The binder covers a mostly helical surface of small ribosomal subunit protein uS9A, where nonpolar side chains lie among charged ones, bordered by a strand and several loops. The binder itself is a three-helix minibinder of 65 residues. Every structure and binding effect described here is computed, not measured.

The target sequence: MQSVQCFGKKGNATAVAHCKVGKGLIKVNGAPLSLVQPEILRMKVYEPILVAGADKFAGVDIRVRVSGGGHVSQIYAIRQAISKAIVAYYQKFVDEHSKAELKKALITYDRTLLVADPRRMEPKKFGGHGARARQQKSYR

The starting binder: PSPKERMKRIASEIIDRMAEAIEAGKLTDERAHELVGELWDALDEGDEENFEIVIEKIEEAIENQ

In silico complex, binder last:
């Protein structure tokens, strides 16, 4: 059977994704992704699918089990597990070129989809976030 | 891009920062979940003023602890 198993982690949360040949089914703890609440956290879980393209997931079924941590941490563990699973599936059962293209798209969007955050000292990437109260430059 | 789409992008980024703050021990997961709920309520209602207030509340929660 063509399948892979990958793990995602965030803080104390651990997610295990089982990806096999299928028809585009994605479930978390037995429930479809559409039931994740609230909607903005649901968008976070959908990011691998939206970035890579739904066509990349149309030939697989992915089932995720997540435990540990809290709600926010679990969402990040799930998204990492899904991202790792689809990249691993493509590497093992499709080809290296398609896998490289997929991995590049995911990393370009958000590196944390595939690896743990490397503890950057400067998390902001555009003005205003986290630094606004202490800077002397005008933003407006 | 509509104001709601812009607010969704900003919300996505601040949630990423909350997740980093949780891992760094600056914010509890429970508190982050509450703040995400407030953020989403403002976004869903299209209340730009309240959205900005919630963003500032989140930034203070991250930076002050």
């Amino acid at each position: 059977m063509q399948s892979v198993q990958c793990f995602g982690k965030k803080g104390n949360a651990t997610a295990v994704a089982h990806c096999k040949v299928g028809k585009g089914l994605i479930k978390v703890n037995g429930a479809p992704l559409s039931l994740v609440q609230p909607e903005i956290l649901r968008m976070k879980v959908y990011e691998p699918i939206l970035v890579a393209g739904a066509d990349k997931f149309a030939g697989v079924d992915i089932r995720v089990r997540v435990s540990g941590g809290g709600h926010v941490s679990q969402i990040y563990a799930i998204r990492q597990a899904i991202s790792k699973a689809i990249v691993a599936y493509y590497q093992k059962f499709v080809d290296e070129h398609s896998k490289a293209e997929l991995k590049k798209a995911l990393i370009t969007y958000d590196r944390t989809l595939l690896v743990a955050d490397p503890r950057r000292m400067e998390p902001k990437k555009f003005g205003g976030h986290g630094a606004r109260a202490r800077q002397q430059k005008s933003y407006r | 891009p509509s104001p709601k789409e812009r607010m969704k992008r900003i919300a996505s980024e601040i949630i990423d920062r909350m997740a980093e703050a949780i891992e760094a021990g600056k914010l509890t997961d429970e508190r982050a979940h509450e703040l995400v709920g407030e953020l989403w309520d403002a976004l869903d209602e299209g209340d730009e003023e309240n959205f900005e207030i919630v963003i500032e509340k989140i930034e203070e929660a991250i930076e002050n602890q």

Each trial makes one or more substitutions in the incumbent, the best binder so far. Residues belong to the binder unless marked as the target's.

Before I order valine in place of Ile15, does it hurt binding?

No, it is predicted to help greatly, and this variant becomes the incumbent. On helix 1, valine rests against the target's Ile40 and Tyr76, as isoleucine does. The binder shifts, bringing Asp16 against target Tyr76 and Glu23 against target Gly11, while His33 loses its hydrogen bond to target His71. Being one carbon smaller may let the side chain seat the helix better.

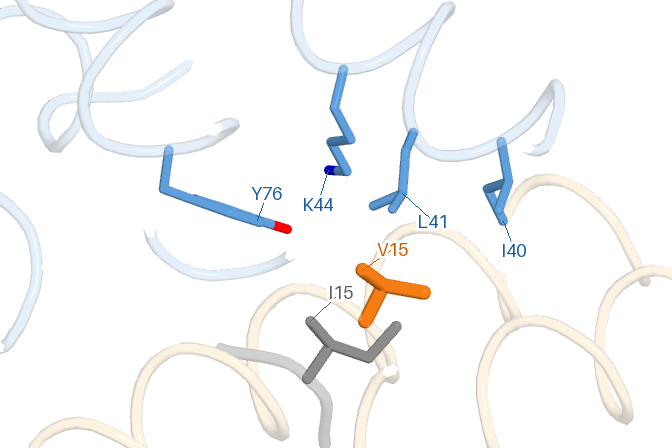
Valine (orange, new) in place of Ile15 (gray, old), with target Ile40, Leu41, Lys44 and Tyr76 in blue. Dashes in these pictures mark polar contacts in a single prediction; the text goes by what most predictions agree on, which may be fewer bonds.

Were the binder to carry arginine in place of Glu20, glutamate in place of Ile22 and phenylalanine in place of Val36, how would it fare?

Likely far worse than the incumbent, with no reliable binding arrangement found. Beforehand, Glu20 pairs with target Lys10, Ile22 touches target Val72, and Val36 on helix 2 meets target Pro38 and Leu41. Charge reversal, lost nonpolar contact or crowding could each be responsible.

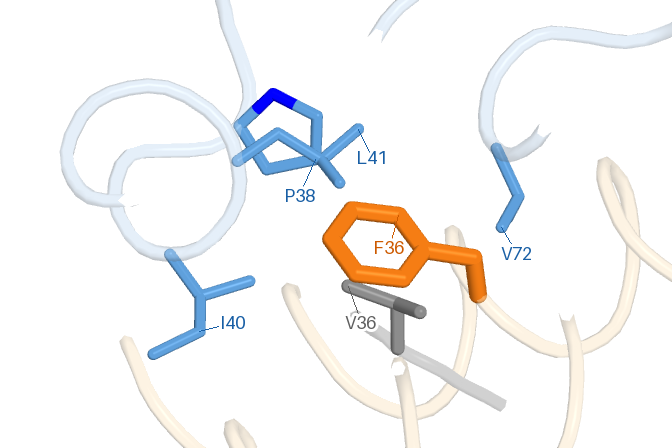
Phenylalanine in place of Val36, with target Pro38, Ile40, Leu41 and Val72.

Say we put glutamate in place of Ser12, glutamine in place of Asp16 and tyrosine in place of Asp29. Gain, loss or no real change?

A large predicted loss, leaving the binder's placement uncertain. In the incumbent, target Lys44 makes a hydrogen bond with Ser12 and a salt bridge with Asp16, while Asp29 hydrogen-bonds to the target backbone from Gly70 to Ser73. Both polar sites change together, so neither can be singled out.

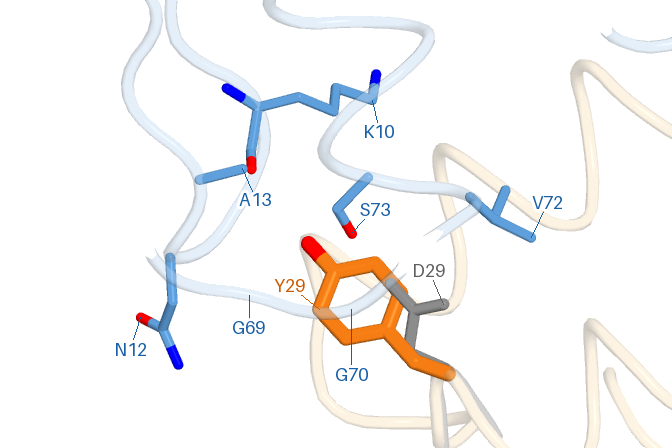
Tyrosine in place of Asp29, overlaid on the earlier pose, with target Gly69, Gly70, Val72 and Ser73.

Would ordering phenylalanine in place of Lys8 hurt binding?

Yes, predicted binding suffers badly, and no convincing complex emerges. Lys8, on helix 1, has no consistent target partner in this incumbent, so the contacts do not explain the drop.

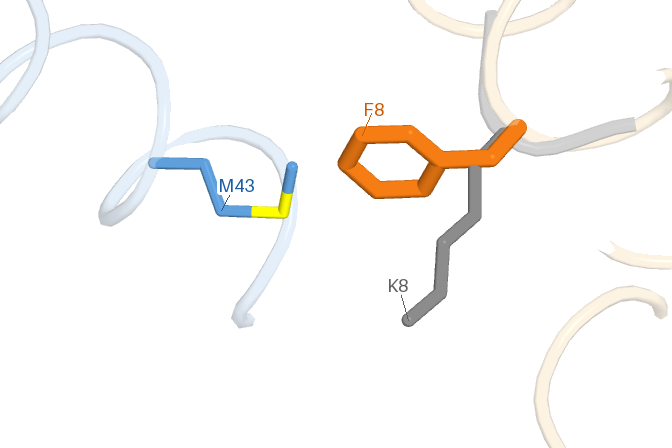
Phenylalanine in place of Lys8, overlaid on the earlier pose, with target Met43.

How would the binder fare with glutamine in place of Glu20, leucine in place of Ile22 and lysine in place of Trp40?

Likely far better, and all three substitutions carry forward. Position 20 trades its salt bridge with target Lys10 for a hydrogen bond and packing with target Arg119. Leu22 keeps the contact with target Val72. Where tryptophan spans the target's Pro38, Glu39 and Ile40, Lys40 touches only the proline.

The binder also moves: Lys8 pairs with target Glu39, Ala11 meets target Ile40, and Glu23 loses its salt bridge to target Lys10 but hydrogen-bonds to the backbone of target Gly11. The gain may come from this reseating, though no single substitution can claim it.

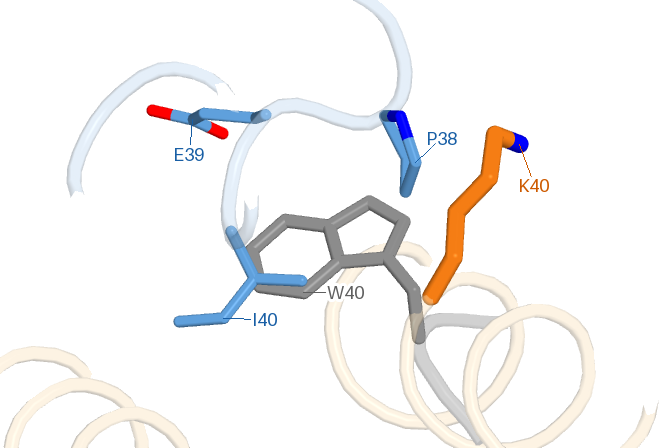
Lysine in place of Trp40, with target Pro38, Glu39 and Ile40.

Suppose we engineer phenylalanine in place of both Ala32 and Leu43, and isoleucine in place of Asn64. Does binding rise, fall or hold?

It falls steeply in the prediction, with no dependable pose. Ala32 lies against target Val72, where a ring may not fit. Leu43 has no regular target contact and Asn64 only grazes target Arg132, although replacing them could disturb the binder's own fold.

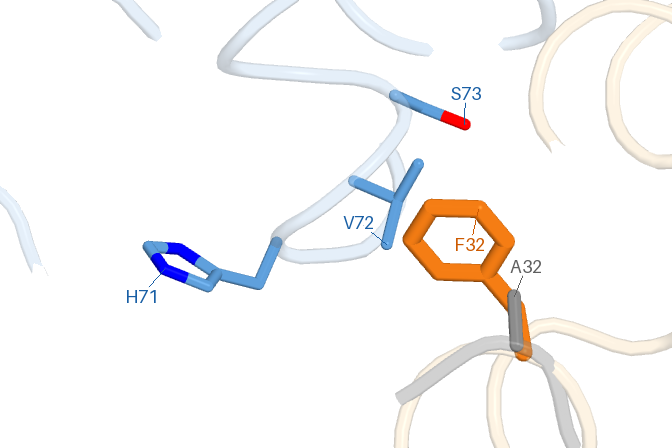
Phenylalanine in place of Ala32, overlaid on the earlier pose, with target His71, Val72 and Ser73.

Before I order tyrosine in place of Ala11, lysine in place of His33 and isoleucine in place of Lys40, is there a cost to binding?

Yes, a heavy one is predicted, and the new contacts are uncertain. The original residues touch the target's Ile40, His71 and Pro38, respectively. Tyrosine may overfill alanine's space, but this trial does not isolate it.

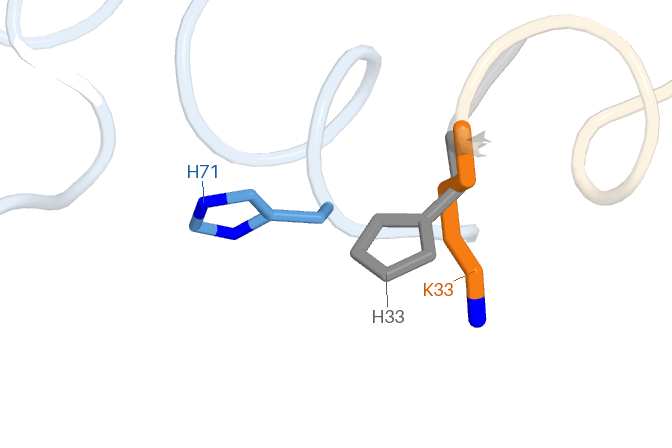
Lysine in place of His33, overlaid on the earlier pose, with target His71.

Were the binder given asparagine in place of Gln20, serine in place of Asp29 and glutamate in place of Lys40, how would it compare?

Likely far worse, without a trustworthy fit. Shorter side chains might fail to reach target Arg119 from position 20, or target Gly70 and Ser73 from position 29. The charge beside target Pro38 also reverses.

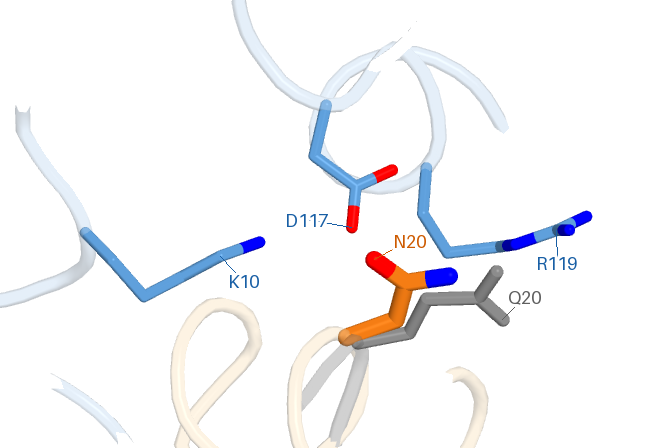
Asparagine in place of Gln20, overlaid on the earlier pose, with target Lys10, Asp117 and Arg119.

Say we put only serine in place of Asp29. Gain, loss or neither?

A large computed loss, enough alone to leave the pose in doubt. Asp29, on helix 2, nestles against target Gly69 and Gly70 and hydrogen-bonds to the latter's backbone and to target Ser73. A target helix begins here, and such sites often welcome a carboxylate. Serine probably lacks the necessary reach and charge.

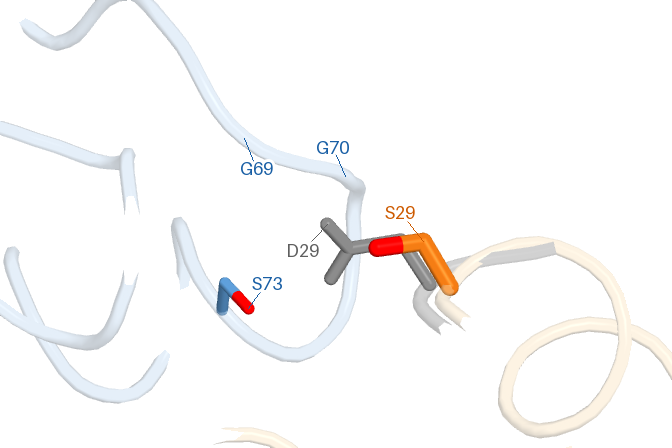
Serine in place of Asp29, overlaid on the earlier pose, with target Gly69, Gly70 and Ser73.

If I order tryptophan in place of both Ser12 and Asn64, plus methionine in place of Val36, does binding suffer?

Yes, severely by prediction, and no clear docking emerges. Ser12 hydrogen-bonds to target Lys44, and Val36 fits among target Pro38, Leu41 and Val72. Extra bulk could crowd either site, whereas Asn64, on helix 3, is peripheral.

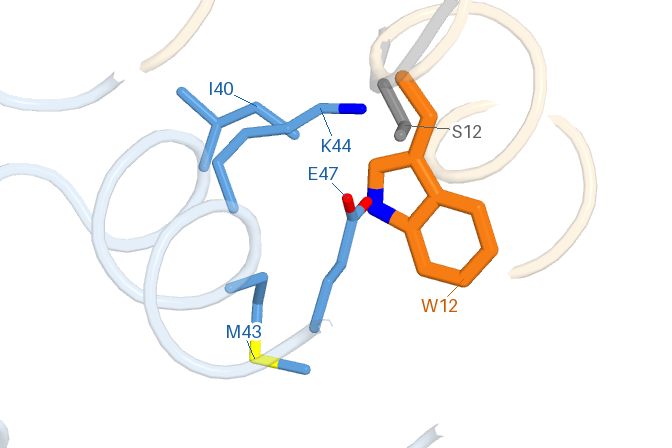
Tryptophan in place of Ser12, overlaid on the earlier pose, with target Ile40, Met43, Lys44 and Glu47.

How would a binder with aspartate in place of both Ser12 and Glu23, and valine in place of Gln65, compare with the incumbent?

Likely far worse, its position unresolved. Besides Ser12's bonding to target Lys44, this puts at risk Glu23's salt bridge with target Arg120 and its hydrogen bond to target Gly11. Gln65 has no lasting target contact, so the helix 1 substitutions seem likelier causes.

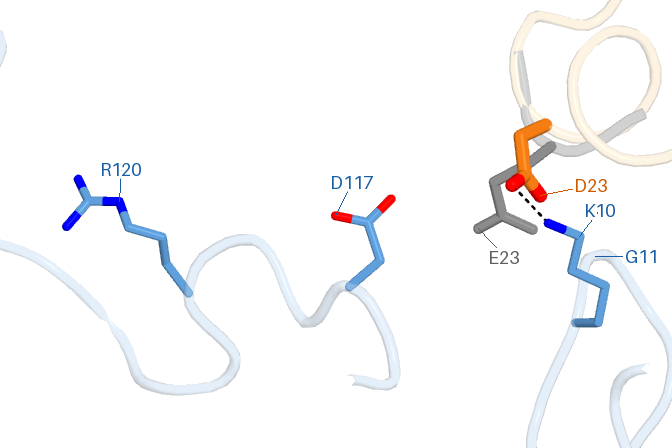
Aspartate in place of Glu23, with target Lys10, Gly11, Asp117 and Arg120.

Suppose we build in arginine in place of Ala19, glutamine in place of Leu22 and leucine in place of Lys40. Gain, loss or little change?

A large modelled loss, with no credible complex. The original residues lean on the target's Tyr76, Val72 and Pro38, respectively. Arginine may be too big beside the tyrosine, and glutamine too polar for the valine.

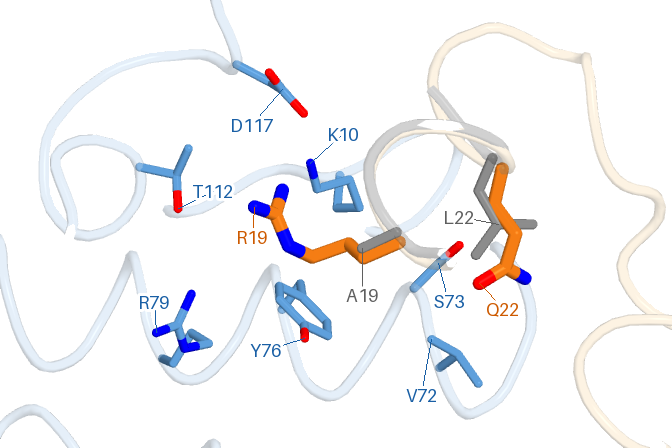
Arginine in place of Ala19 and glutamine in place of Leu22, overlaid on the earlier pose, with target Val72 and Tyr76.

Before I order glutamine in place of both Ser12 and Asp16, with leucine in place of Lys40, do they hurt binding?

Yes, expected binding drops sharply, and the binder cannot be placed reliably. Both partners of target Lys44 change, along with a contact to target Pro38. Glutamine might preserve Asp16's hydrogen bonding to target Tyr76, but cannot replace its salt bridge.

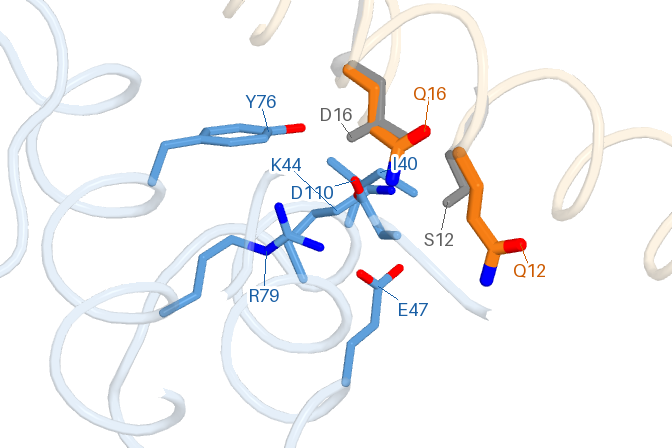
Glutamine in place of Ser12 and Asp16, overlaid on the earlier pose, with target Lys44, Tyr76 and Asp110.

Were the present incumbent to carry phenylalanine in place of Lys8, how would it fare?

Likely far worse, with no settled pose. This time a salt bridge to target Glu39 is removed. That is probably not the whole explanation, since the same substitution also fares badly in the earlier incumbent, which lacks the bridge.

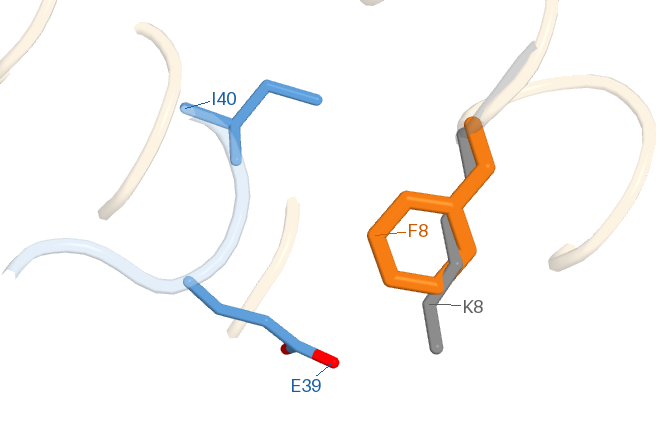
Phenylalanine in place of Lys8, overlaid on the earlier pose, with target Glu39 and Ile40.

Say we introduce valine in place of Ala11, asparagine in place of Asp29 and aspartate in place of Glu63. Does binding rise, fall or hold?

It is predicted to fall a long way, leaving the geometry unclear. Asparagine keeps aspartate's size but removes the charge beside target Gly70 and Ser73, which may matter. Valine also adds bulk near target Ile40, while Glu63 has no regular target partner.

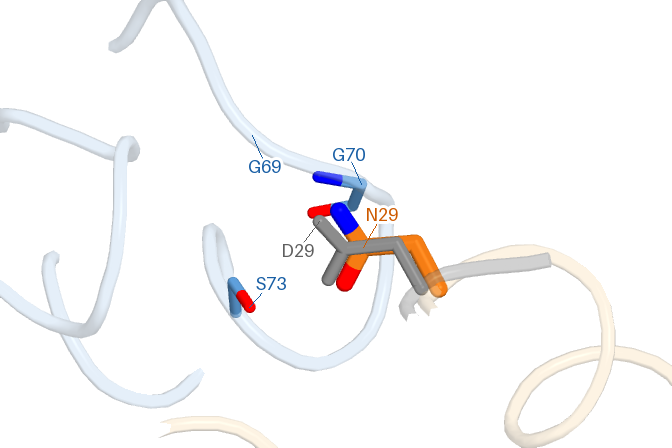
Asparagine in place of Asp29, overlaid on the earlier pose, with target Gly69, Gly70 and Ser73.

If my order has just asparagine in place of Ser12, does that hurt binding?

Yes, predicted binding suffers, though not drastically. Asparagine still hydrogen-bonds to target Lys44, but the backbone hydrogen bond disappears and the binder shifts. A preference for a small side chain would fit this result and every other replacement tried here.

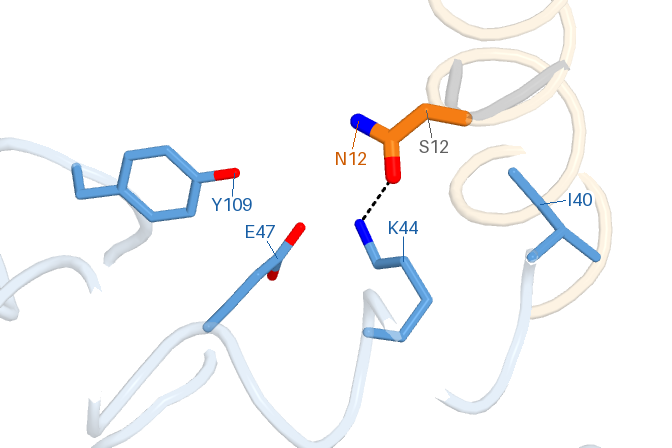
Asparagine in place of Ser12, the old binder overlaid on the new pose, with target Ile40, Lys44, Glu47 and Tyr109.

How would the binder do with alanine in place of Val36?

Likely far worse, without a well-defined complex. Valine touches the target's Pro38, Leu41 and Val72, and alanine probably leaves that nonpolar patch underfilled. Phenylalanine and methionine also appear in losing variants, hinting at a narrow size preference, though neither is tested alone.

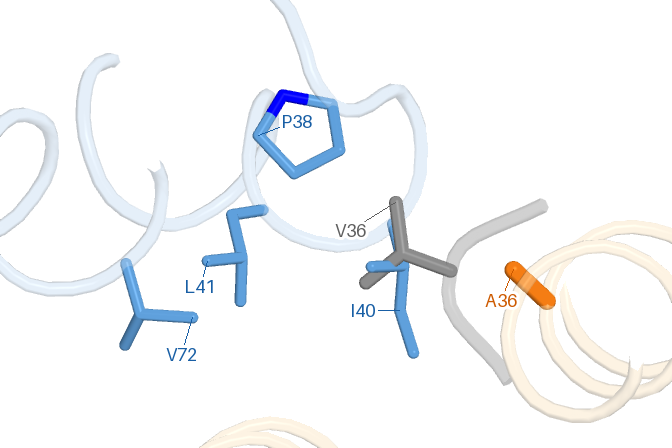
Alanine in place of Val36, with target Pro38, Ile40, Leu41 and Val72.

Suppose we put glutamate in place of Ala19, tyrosine in place of Asp29 and tryptophan in place of Lys40. Gain, loss or no real change?

A large predicted loss, with no secure placement. Removing Asp29's carboxylate could suffice, judging by the lone serine substitution. A charge against target Tyr76 and renewed bulk at target Pro38 may also contribute.

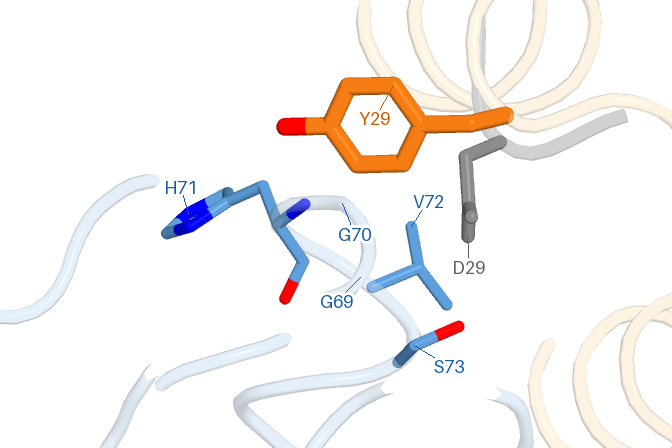
Tyrosine in place of Asp29, overlaid on the earlier pose, with target Gly69 through Ser73.

Before I order phenylalanine in place of Lys8, glutamate in place of Gln20 and aspartate in place of Glu23, do they hurt binding?

No, they are predicted to help, and this variant becomes the incumbent. Position 8 exchanges its salt bridge for packing against target Glu39, Ile40 and Met43. Position 20 lets go of target Arg119 and finds no steady partner. Asp23 keeps the hydrogen bond to target Gly11 and forms a salt bridge with target Lys10 instead of target Arg120, despite the nearby negative charge of target Asp117.

As the binder shifts, Ala19 meets target Lys10 and His33 leaves target His71. Phenylalanine alone loses in both its trials, so the accompanying substitutions may permit a pose that accommodates the ring. The credit belongs to the combination.

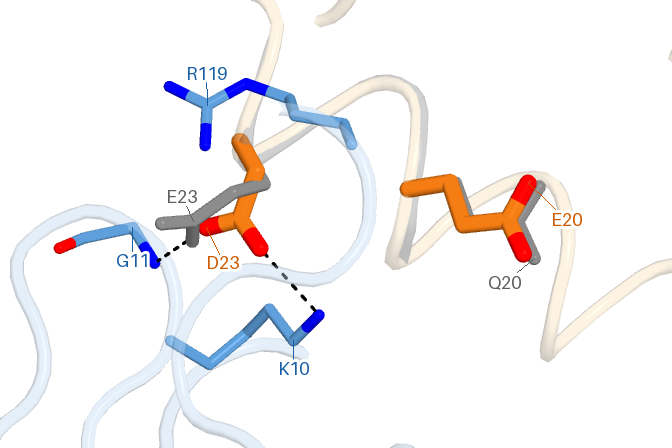
Aspartate in place of Glu23 and glutamate in place of Gln20, the old binder overlaid on the new pose, with target Lys10, Gly11 and Arg119.

This last incumbent is the best design overall, predicted to bind far better than the start. It differs by Phe8, Val15, Leu22, Asp23 and Lys40, with position 20 back at glutamate.

Its sequence: PSPKERMFRIASEIVDRMAEALDAGKLTDERAHELVGELKDALDEGDEENFEIVIEKIEEAIENQ

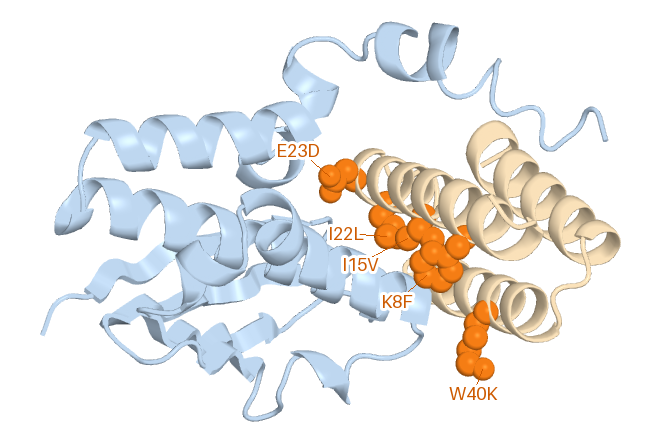
The final complex, with the target pale blue, the binder pale orange and side chains that differ from the start as orange spheres.

What, then, does this target want from a binder?

The predictions favor compact nonpolar side chains in the middle of the interface: Val15 and Ala19 on target Tyr76, Ala11 on target Ile40, Leu22 and Ala32 on target Val72, and Val36 among target Pro38, Leu41 and Val72. Of these, only the two valines are supported by single substitutions. Around them, the predictions favor short polar side chains: Ser12 and Asp16 at target Lys44, Asp23 at target Lys10, and especially Asp29 at target Gly70 and Ser73.

They argue against removing the carboxylate at position 29, enlarging Ser12 or shrinking Val36 and, less certainly, against adding bulk at the interface alanines. Phenylalanine at position 8 is favored only alongside Glu20 and Asp23, so it is best judged together with the rest of its helix.